Designing a minibinder against a C-type lectin domain-containing protein

The surface that the starting binder covers has two kinds of chemistry: a positively charged patch rich in arginine, and hydrophobic stretches rich in leucine near either end of the chain. It belongs to a C-type lectin domain-containing protein from Percomorphaceae, and the sequence used here may be a single domain of it. All structures and binding outcomes below are computed predictions, with no measurements behind them.

Target sequence: MRVTSRFYSANISSRSWLKCCLLGCVLVPEVLKIGEVADGWRESLRYCRGENLDLVSMPSAQLGAQISRKVFEAKDDSLQEVWIGMRRSSQTGAWYWLNKAPVNDTNWKEGEPGMVDDGQCAIMSLENEDFGWSDEDCCKAARPVCYSDPILLPL

Starting binder: QLADTLDELENGPDFKDGEQYMMVWAIIRWYLRNVKGMSLDALEEFEESDPSDEELEKIIKEFVKYARQ

Folding the sequences together gives this model.
Amino acid sequence: MRVTSRFYSANISSRSWLKCCLLGCVLVPEVLKIGEVADGWRESLRYCRGENLDLVSMPSAQLGAQISRKVFEAKDDSLQEVWIGMRRSSQTGAWYWLNKAPVNDTNWKEGEPGMVDDGQCAIMSLENEDFGWSDEDCCKAARPVCYSDPILLPL
Amino acid sequence: QLADTLDELENGPDFKDGEQYMMVWAIIRWYLRNVKGMSLDALEEFEESDPSDEELEKIIKEFVKYARQ
């Protein structure tokens, strides 16, 4: 998958992006990338941001289904789960998306998420086409899904 | 039109509106990283610090002044 974004190459593009973001543009991500190295969630976030992307946020069921399907179709046969851009706050205990979208349309596996002590980072299953999420130990090694969020500028 | 958008930002976003909250954060992340030169590690720490709406508003007003130059 490609890692580039043309949206941020000039000041004119940045100003158009500002208008789009503030007027409520609905955008589909232009870049979706599955990282090749399995690492902890924080290392995965840093990997995505080093590529001028972020860990994927999927706050709506419709967008989430589109992204999950693309990941499932693009994965190699051995990939069973991937880090996504959701974690539990150490201060409030609440789950949040990295893009700060509300947590409403969730896709937790049955019985998930567990108690605070069980896991603080969200992982998505690719074992079947449910694409269910689980809370997981943030230090577990898994490959990340990175994307260019159409609302966010590259870092 | 950009001037209208900047005026809306300066008048204060509605932080209880989920889409506005997302847009404020997108602007702040970009501004801190690309204009203020914050490292990715420092930005991550700032994001995790759960800053108040007042802190976010202050940074948004700095961004508006920057964007109007």

The binder has 69 residues in four helices. Helices 1 and 4 lie against the target around Leu18 and Leu22, helix 2 covers target Lys100 and the tail from Ile151 to Leu155, and helix 3 presents glutamates to the arginine patch. Each round makes substitutions in the working design, the best so far, and is judged against it.

Round 1. Arg33→Asp + Asp41→Gln replaces a helix 2 arginine that rests on target Leu155 and a helix 3 aspartate that grazes target Arg46. The pair yields a binder predicted to grip the target less firmly than the starting design, and it is dropped. No reliable bound arrangement emerges. A short carboxylate may cover a leucine poorly compared with arginine's long stem, but either substitution could be responsible.

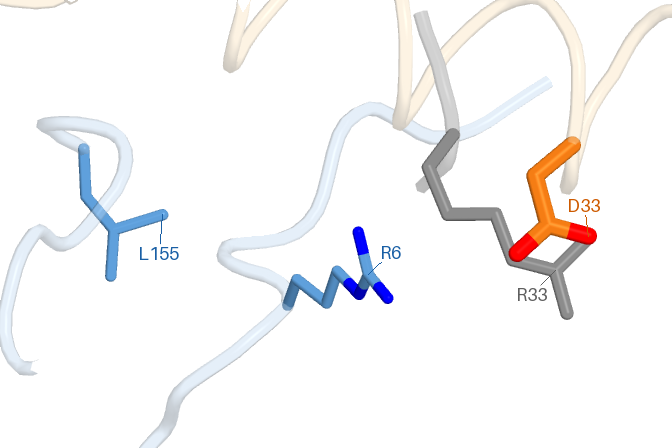
Arg33→Asp with target Arg6 and Leu155; close-ups show the old side chain in gray, the new one in orange and target residues in blue. Only one of the repeated predictions is pictured each time, with dashes for its possible hydrogen bonds; the text counts only contacts that most of the models share.

Round 2. Ala26→Leu + Phe63→Met alters helix 2, where the alanine sits against target Ile151 and Leu152, and helix 4, where the phenylalanine meets target Leu18. What this variant does to predicted binding is reduce it sharply. Its placement is uncertain. Leucine may crowd the target's tail, or the flat aromatic ring may be missed.

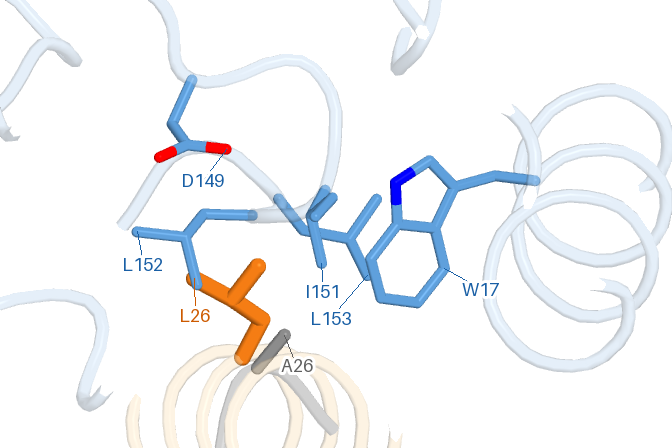
Ala26→Leu, overlaid on the earlier pose, with target Trp17, Ile151, Leu152 and Leu153.

Round 3. Asp4→Phe changes a helix 1 residue that has no lasting contact with the target. As far as predicted binding goes, it is highly detrimental. The complex cannot be modelled with confidence, and the contacts do not explain the loss. Aspartate near the start of a helix often stabilizes it, so an effect on the binder's own fold is possible.

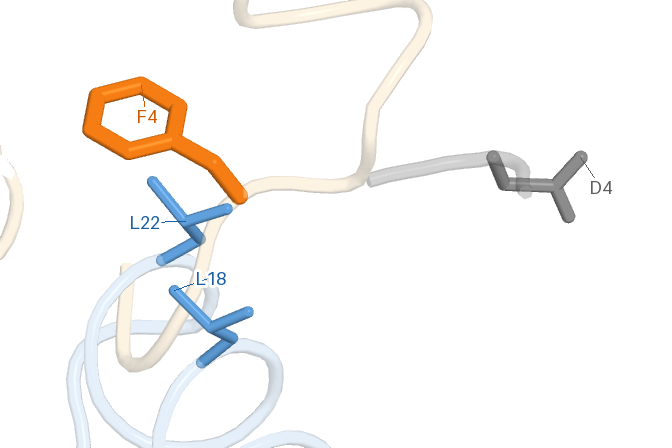
Asp4→Phe, overlaid on the earlier pose, with target Leu18 and Leu22.

Round 4. Glu47→Asp + Ser49→Lys acts on helix 3, where the glutamate forms a salt bridge with target Arg49 and the serine brushes target Gln91. The resulting binder is expected to hold the target far less firmly than the working design. Its contacts are unresolved. Aspartate, one methylene shorter, may fall short of Arg49, while lysine adds positive charge near an already positive surface.

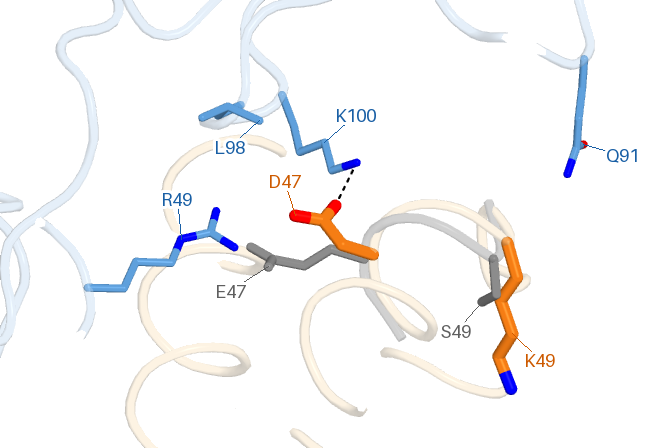
Glu47→Asp + Ser49→Lys with target Arg49, Gln91, Leu98 and Lys100.

Round 5. Tyr21→Leu + Glu44→Asp removes a helix 2 ring that lies on target Lys100 and shortens a helix 3 glutamate that pairs with target Arg42 and Arg46 while touching Leu45. The effect on computed binding is a large reduction. With no trustworthy structure and both helices changed, the loss cannot be assigned to either site.

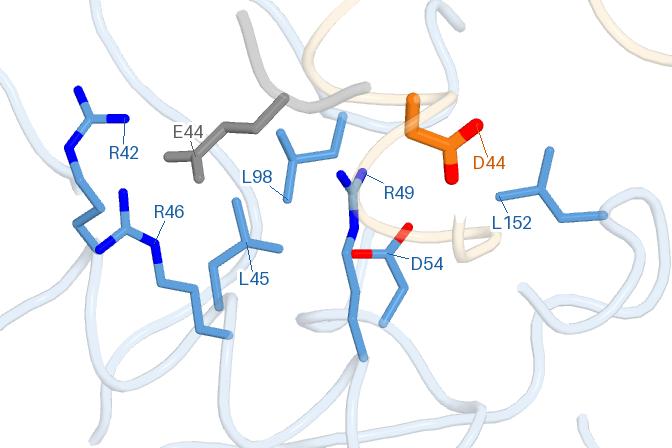
Glu44→Asp, overlaid on the earlier pose, with target Arg42, Leu45, Arg46 and Arg49.

Round 6. Glu44→Asp + Glu47→Asp shortens the glutamate facing target Arg42 and Arg46 along with the one facing Arg49. For predicted binding, the combination is strongly detrimental. The binder finds no clear position. Since its net charge is unchanged, negative charge alone appears insufficient for this patch.

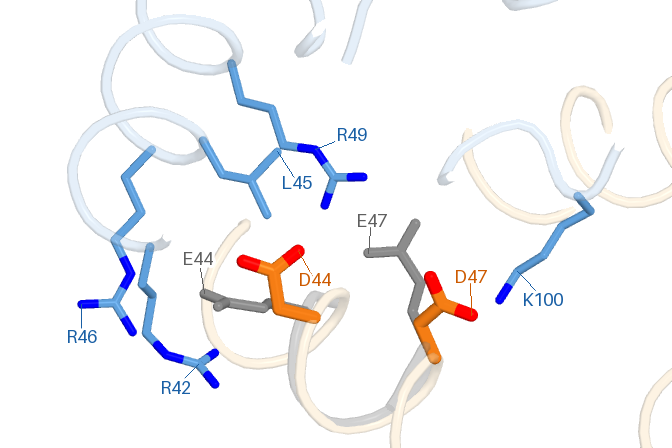
Glu44→Asp + Glu47→Asp, overlaid on the earlier pose, with target Arg42, Leu45, Arg46 and Arg49.

Round 7. Glu44→Asp now comes alone, at the residue that bridges to target Arg42 and Arg46 and leans on Leu45. It yields a binder predicted to grip far less firmly than the working design. Although the new contacts are unknown, this substitution is enough to cause a loss like those of rounds 5 and 6. Position 44 probably needs reach, and aspartate's weaker tendency to form helices may also matter.

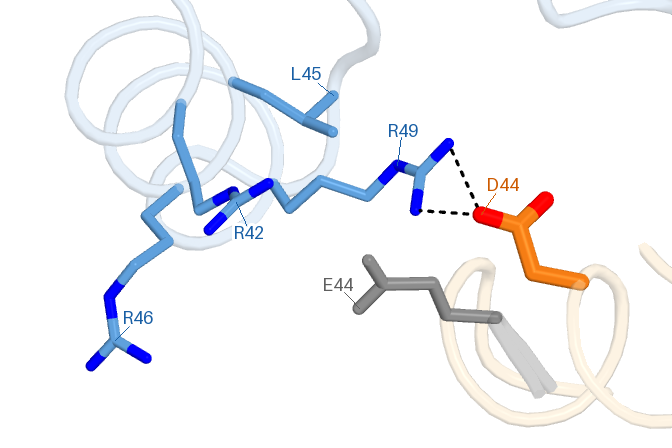
Glu44→Asp with target Arg42, Leu45, Arg46 and Arg49.

Round 8. Glu47→Asp + Ser49→Glu returns to the partner of target Arg49 and the serine beside target Gln91. What the variant does to modelled binding is reduce it, so the starting sequence remains the working design. No dependable complex results. The loss is milder than in round 4, which differs only at binder position 49, suggesting that an acid suits this positive neighborhood better than lysine does.

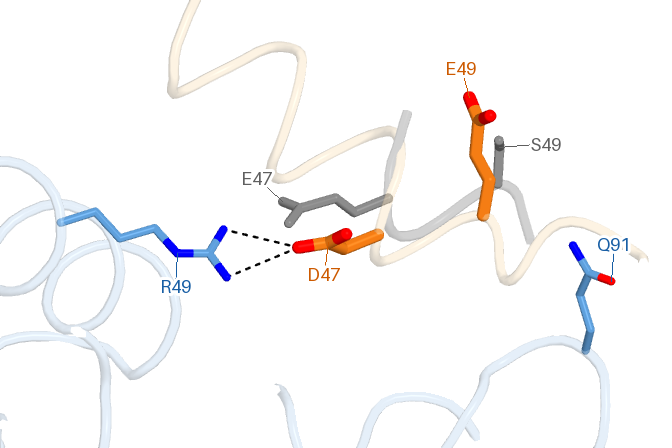
Glu47→Asp + Ser49→Glu with target Arg49 and Gln91.

Round 9. Met23→Leu + Glu48→Asp changes a helix 2 methionine lying on target Cys21 and Leu22, and a helix 3 glutamate with salt bridges to target Arg42 and Arg87 and a backbone hydrogen bond to Gln91. As far as predicted binding goes, the pair is beneficial, and both substitutions enter the working design. Leu23 keeps the methionine's partners. Asp48 gives up target Arg42 and Gln91, nestles against Arg87 with that salt bridge intact, and hydrogen bonds to Ser90 and Tyr96. The binder shifts: its Glu44 trades target Arg46 for Arg87, its Glu47 gains a backbone hydrogen bond to target Lys100, and its Leu2 leaves target Arg15. A shorter residue 48 may let helix 3 settle better, though neither substitution is tested alone.

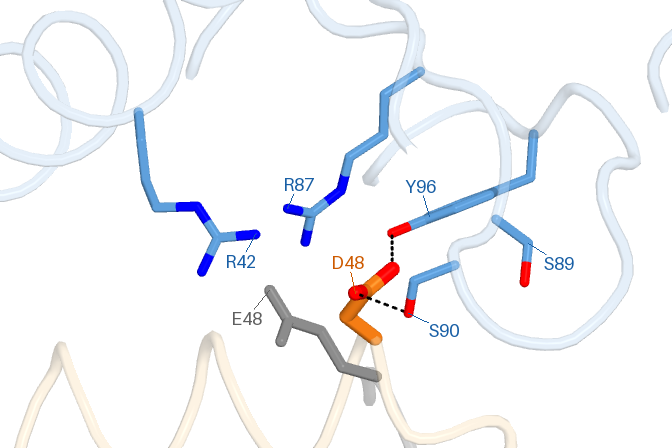
Glu48→Asp with target Arg42, Arg87, Ser89, Ser90 and Tyr96.

Round 10. Asp4→Phe is repeated in the new working design, where the aspartate still lacks a consistent target partner. This gives a binder computed to grip far less firmly. As in round 3, the bound position is uncertain and the contacts offer no explanation.

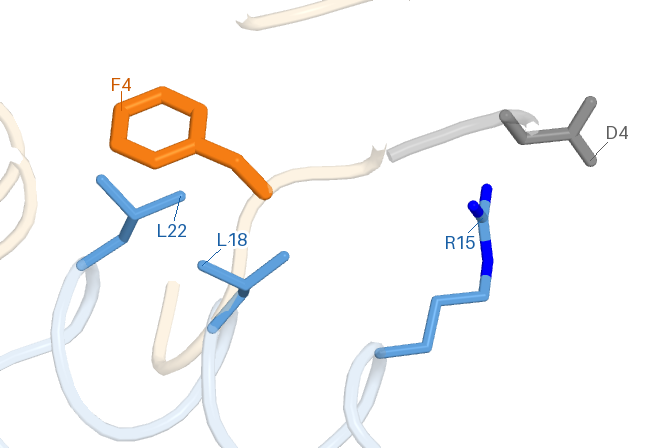
Asp4→Phe, overlaid on the earlier pose, with target Arg15, Leu18 and Leu22.

Round 11. Asp4→Glu + Trp25→His lengthens that same unpartnered acid and replaces a helix 2 tryptophan resting on target Lys100. Relative to the working design, predicted binding falls steeply. No convincing pose is found. Histidine would offer less surface to the lysine's hydrocarbon stem, but position 4 has also proved sensitive, so the cause stays open.

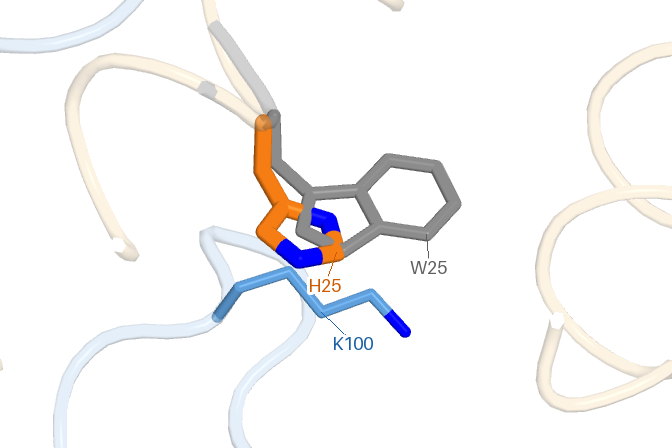
Trp25→His, overlaid on the earlier pose, with target Lys100.

Round 12. Ala26→Ile enlarges a residue that now only skims target Trp17, Ile151 and Leu152. In terms of modelled binding, it is severely detrimental. The variant cannot be placed reliably. Light contact need not mean spare room: alanine may be what allows helix 2 to approach the target's tail.

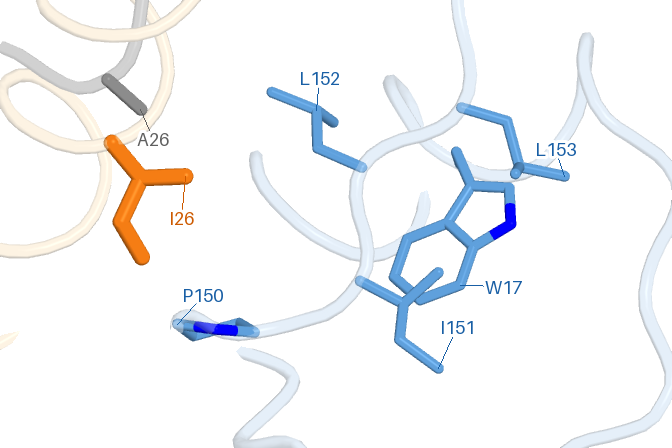
Ala26→Ile with target Trp17, Pro150, Ile151, Leu152 and Leu153.

Round 13. Asp48→Ser removes the carboxylate that pairs with target Arg87 and hydrogen bonds to Ser90 and Tyr96. It yields a binder predicted to grip about as firmly as the working design, which keeps Asp48. Serine makes only glancing contact with Arg87 and Tyr96. As the pose shifts, binder Ser49 gains a backbone hydrogen bond to target Gln91, and binder Glu47 loses its bond to target Lys100. Charge at position 48 therefore seems dispensable, perhaps because a small polar residue lets the helix adjust.

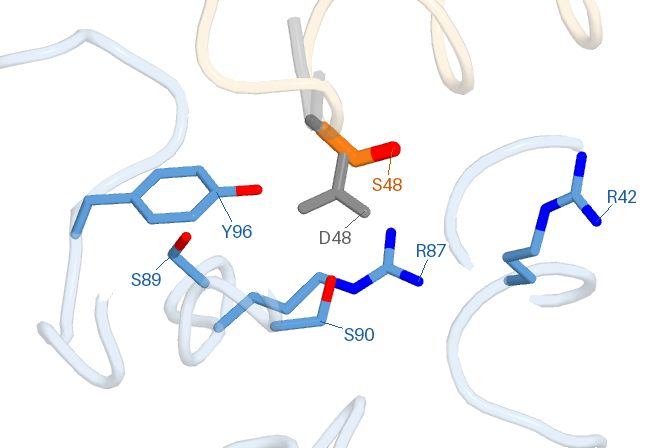
Asp48→Ser with target Arg42, Arg87, Ser89, Ser90 and Tyr96.

Round 14. Glu47→Leu puts a hydrophobic residue in place of one with a salt bridge to target Arg49 and a backbone hydrogen bond to Lys100. What this does to expected binding is reduce it greatly. The new contacts are undetermined, but leucine cannot form a salt bridge. Together with the paired substitutions of rounds 4 and 8, this suggests that position 47 needs both charge and length.

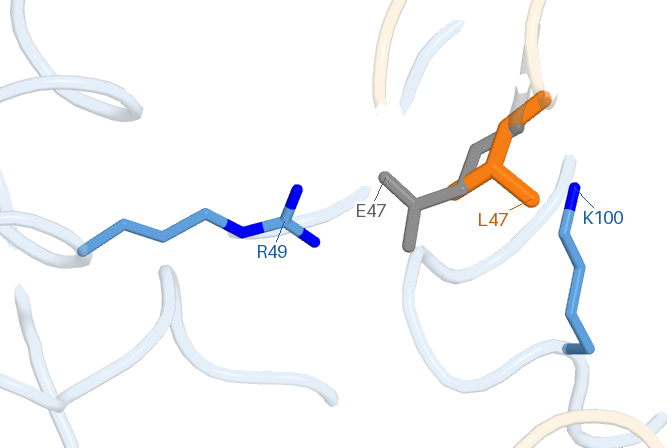
Glu47→Leu, overlaid on the earlier pose, with target Arg49 and Lys100.

Round 15. Trp25→Gln + Ala26→Ile changes neighbors on helix 2, the first lying on target Lys100 and the second lightly touching Trp17, Ile151 and Leu152. As far as computed binding goes, the pair is very detrimental. It gives no credible complex. Ala26→Ile causes a large loss by itself, so little can be learned about the glutamine.

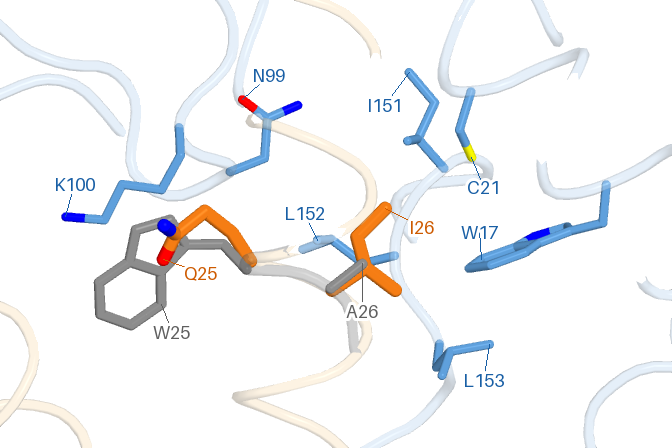
Trp25→Gln + Ala26→Ile, overlaid on the earlier pose, with target Trp17, Lys100, Ile151 and Leu152.

Round 16. Ala26→Val adds two methyl groups to the alanine bordering target Trp17, Ile151 and Leu152. The resulting binder is predicted to hold on far less firmly than the working design. In a shifted pose, valine just grazes Ile151, and binder Met22 loses its packing against target Lys100. Every larger residue tried here accompanies a large loss, which points to limited space; valine and isoleucine also favor helices less than alanine does.

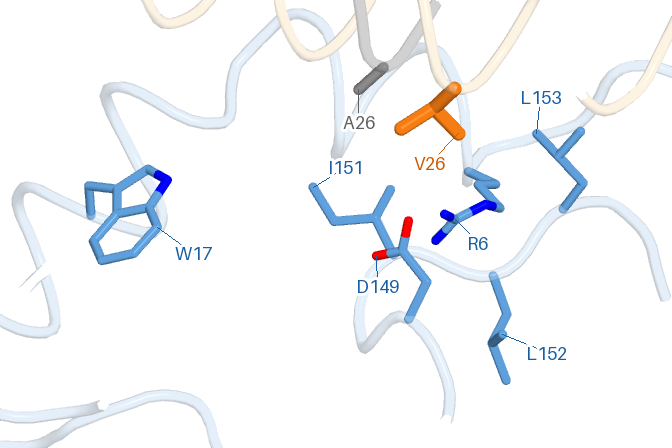
Ala26→Val with target Trp17, Ile151, Leu152 and Leu153.

Round 17. Glu19→Asp shortens a helix 2 residue with no persistent target contact. Its effect on predicted binding is a steep reduction. No well-defined complex appears, and the contacts do not account for the result, although aspartate might weaken the helix.

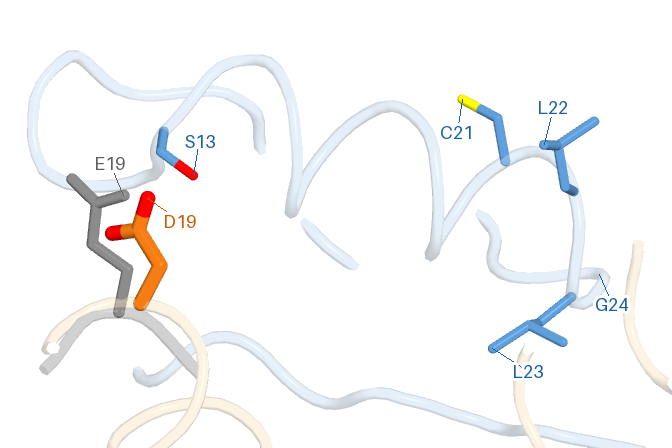
Glu19→Asp with target Ser13, Cys21, Leu22, Leu23 and Gly24.

Round 18. Glu44→Lys reverses the charge of the residue now paired with target Arg42 and Arg87. For modelled binding, this is strongly detrimental. The binder adopts a different pose, in which Lys44 has no stable target partner. Repulsion from the arginines is the likely reason.

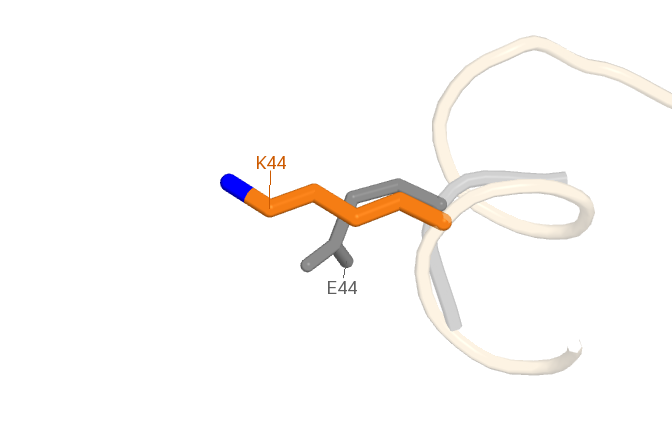
Glu44→Lys, with the earlier binder overlaid on the new pose and no target residue drawn.

Round 19. Glu44→Tyr exchanges the same acid, the partner of target Arg42 and Arg87, for a neutral aromatic residue. It yields a binder predicted to grip the target more firmly, which becomes the working design. Tyr44 fits against target Trp41, Arg42, Leu45, Arg87 and Leu98 and hydrogen bonds to Arg87. The pose shifts, with binder Asp41 gaining a salt bridge to target Arg42 and binder Asp48 losing its bridge to Arg87. The ring probably exploits hydrophobic surface among the arginines while keeping a polar link to them. That fits the whole series: glutamate and tyrosine reach and complement this site, aspartate is too short, and lysine is repelled.

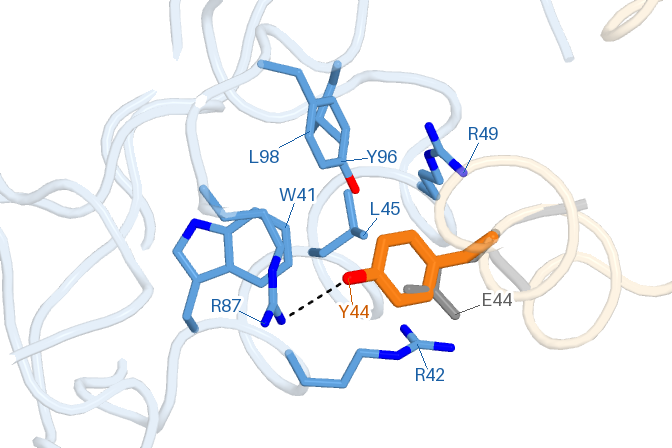
Glu44→Tyr with target Trp41, Arg42, Leu45, Arg87 and Leu98.

The best design overall carries Met23→Leu + Glu44→Tyr + Glu48→Asp. It is predicted to bind far better than the start, with a confidently modelled interface.

Final binder: QLADTLDELENGPDFKDGEQYMLVWAIIRWYLRNVKGMSLDALYEFEDSDPSDEELEKIIKEFVKYARQ

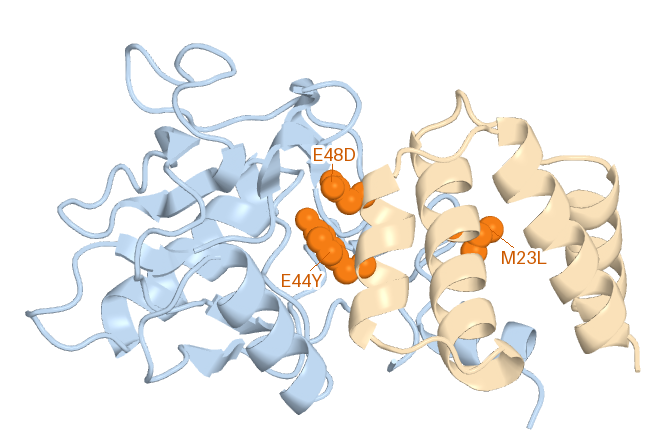
The whole final complex, with the target in pale blue, the binder in pale orange and side chains that differ from the start as orange spheres.

On binder helix 3, the predictions favor matching each side chain to its own part of the arginine patch. Position 44 does best with tyrosine, which combines broad packing with a hydrogen bond. Position 47 favors glutamate, long enough to pair with target Arg49. Position 48 accepts a short polar residue, aspartate or serine, near target Tyr96, and binder Asp41 adds salt bridges to target Arg42 and Arg46.

On helix 2, they favor a small alanine at position 26, against target Leu152. Around it, binder Tyr21, Met22 and Trp25 cover target Lys100, while binder Trp30 and Arg33 cover target Leu153 and Leu155. These large side chains seem worth keeping, though none is tested alone. Binder Leu23 is carried forward without evidence of a benefit of its own.

The predictions argue against aspartate or lysine at binder position 44, a shorter or hydrophobic residue at 47, and added bulk at 26. They also favor leaving Asp4 and Glu19 in place, a reminder that a binder residue without a steady target contact is not necessarily free to change.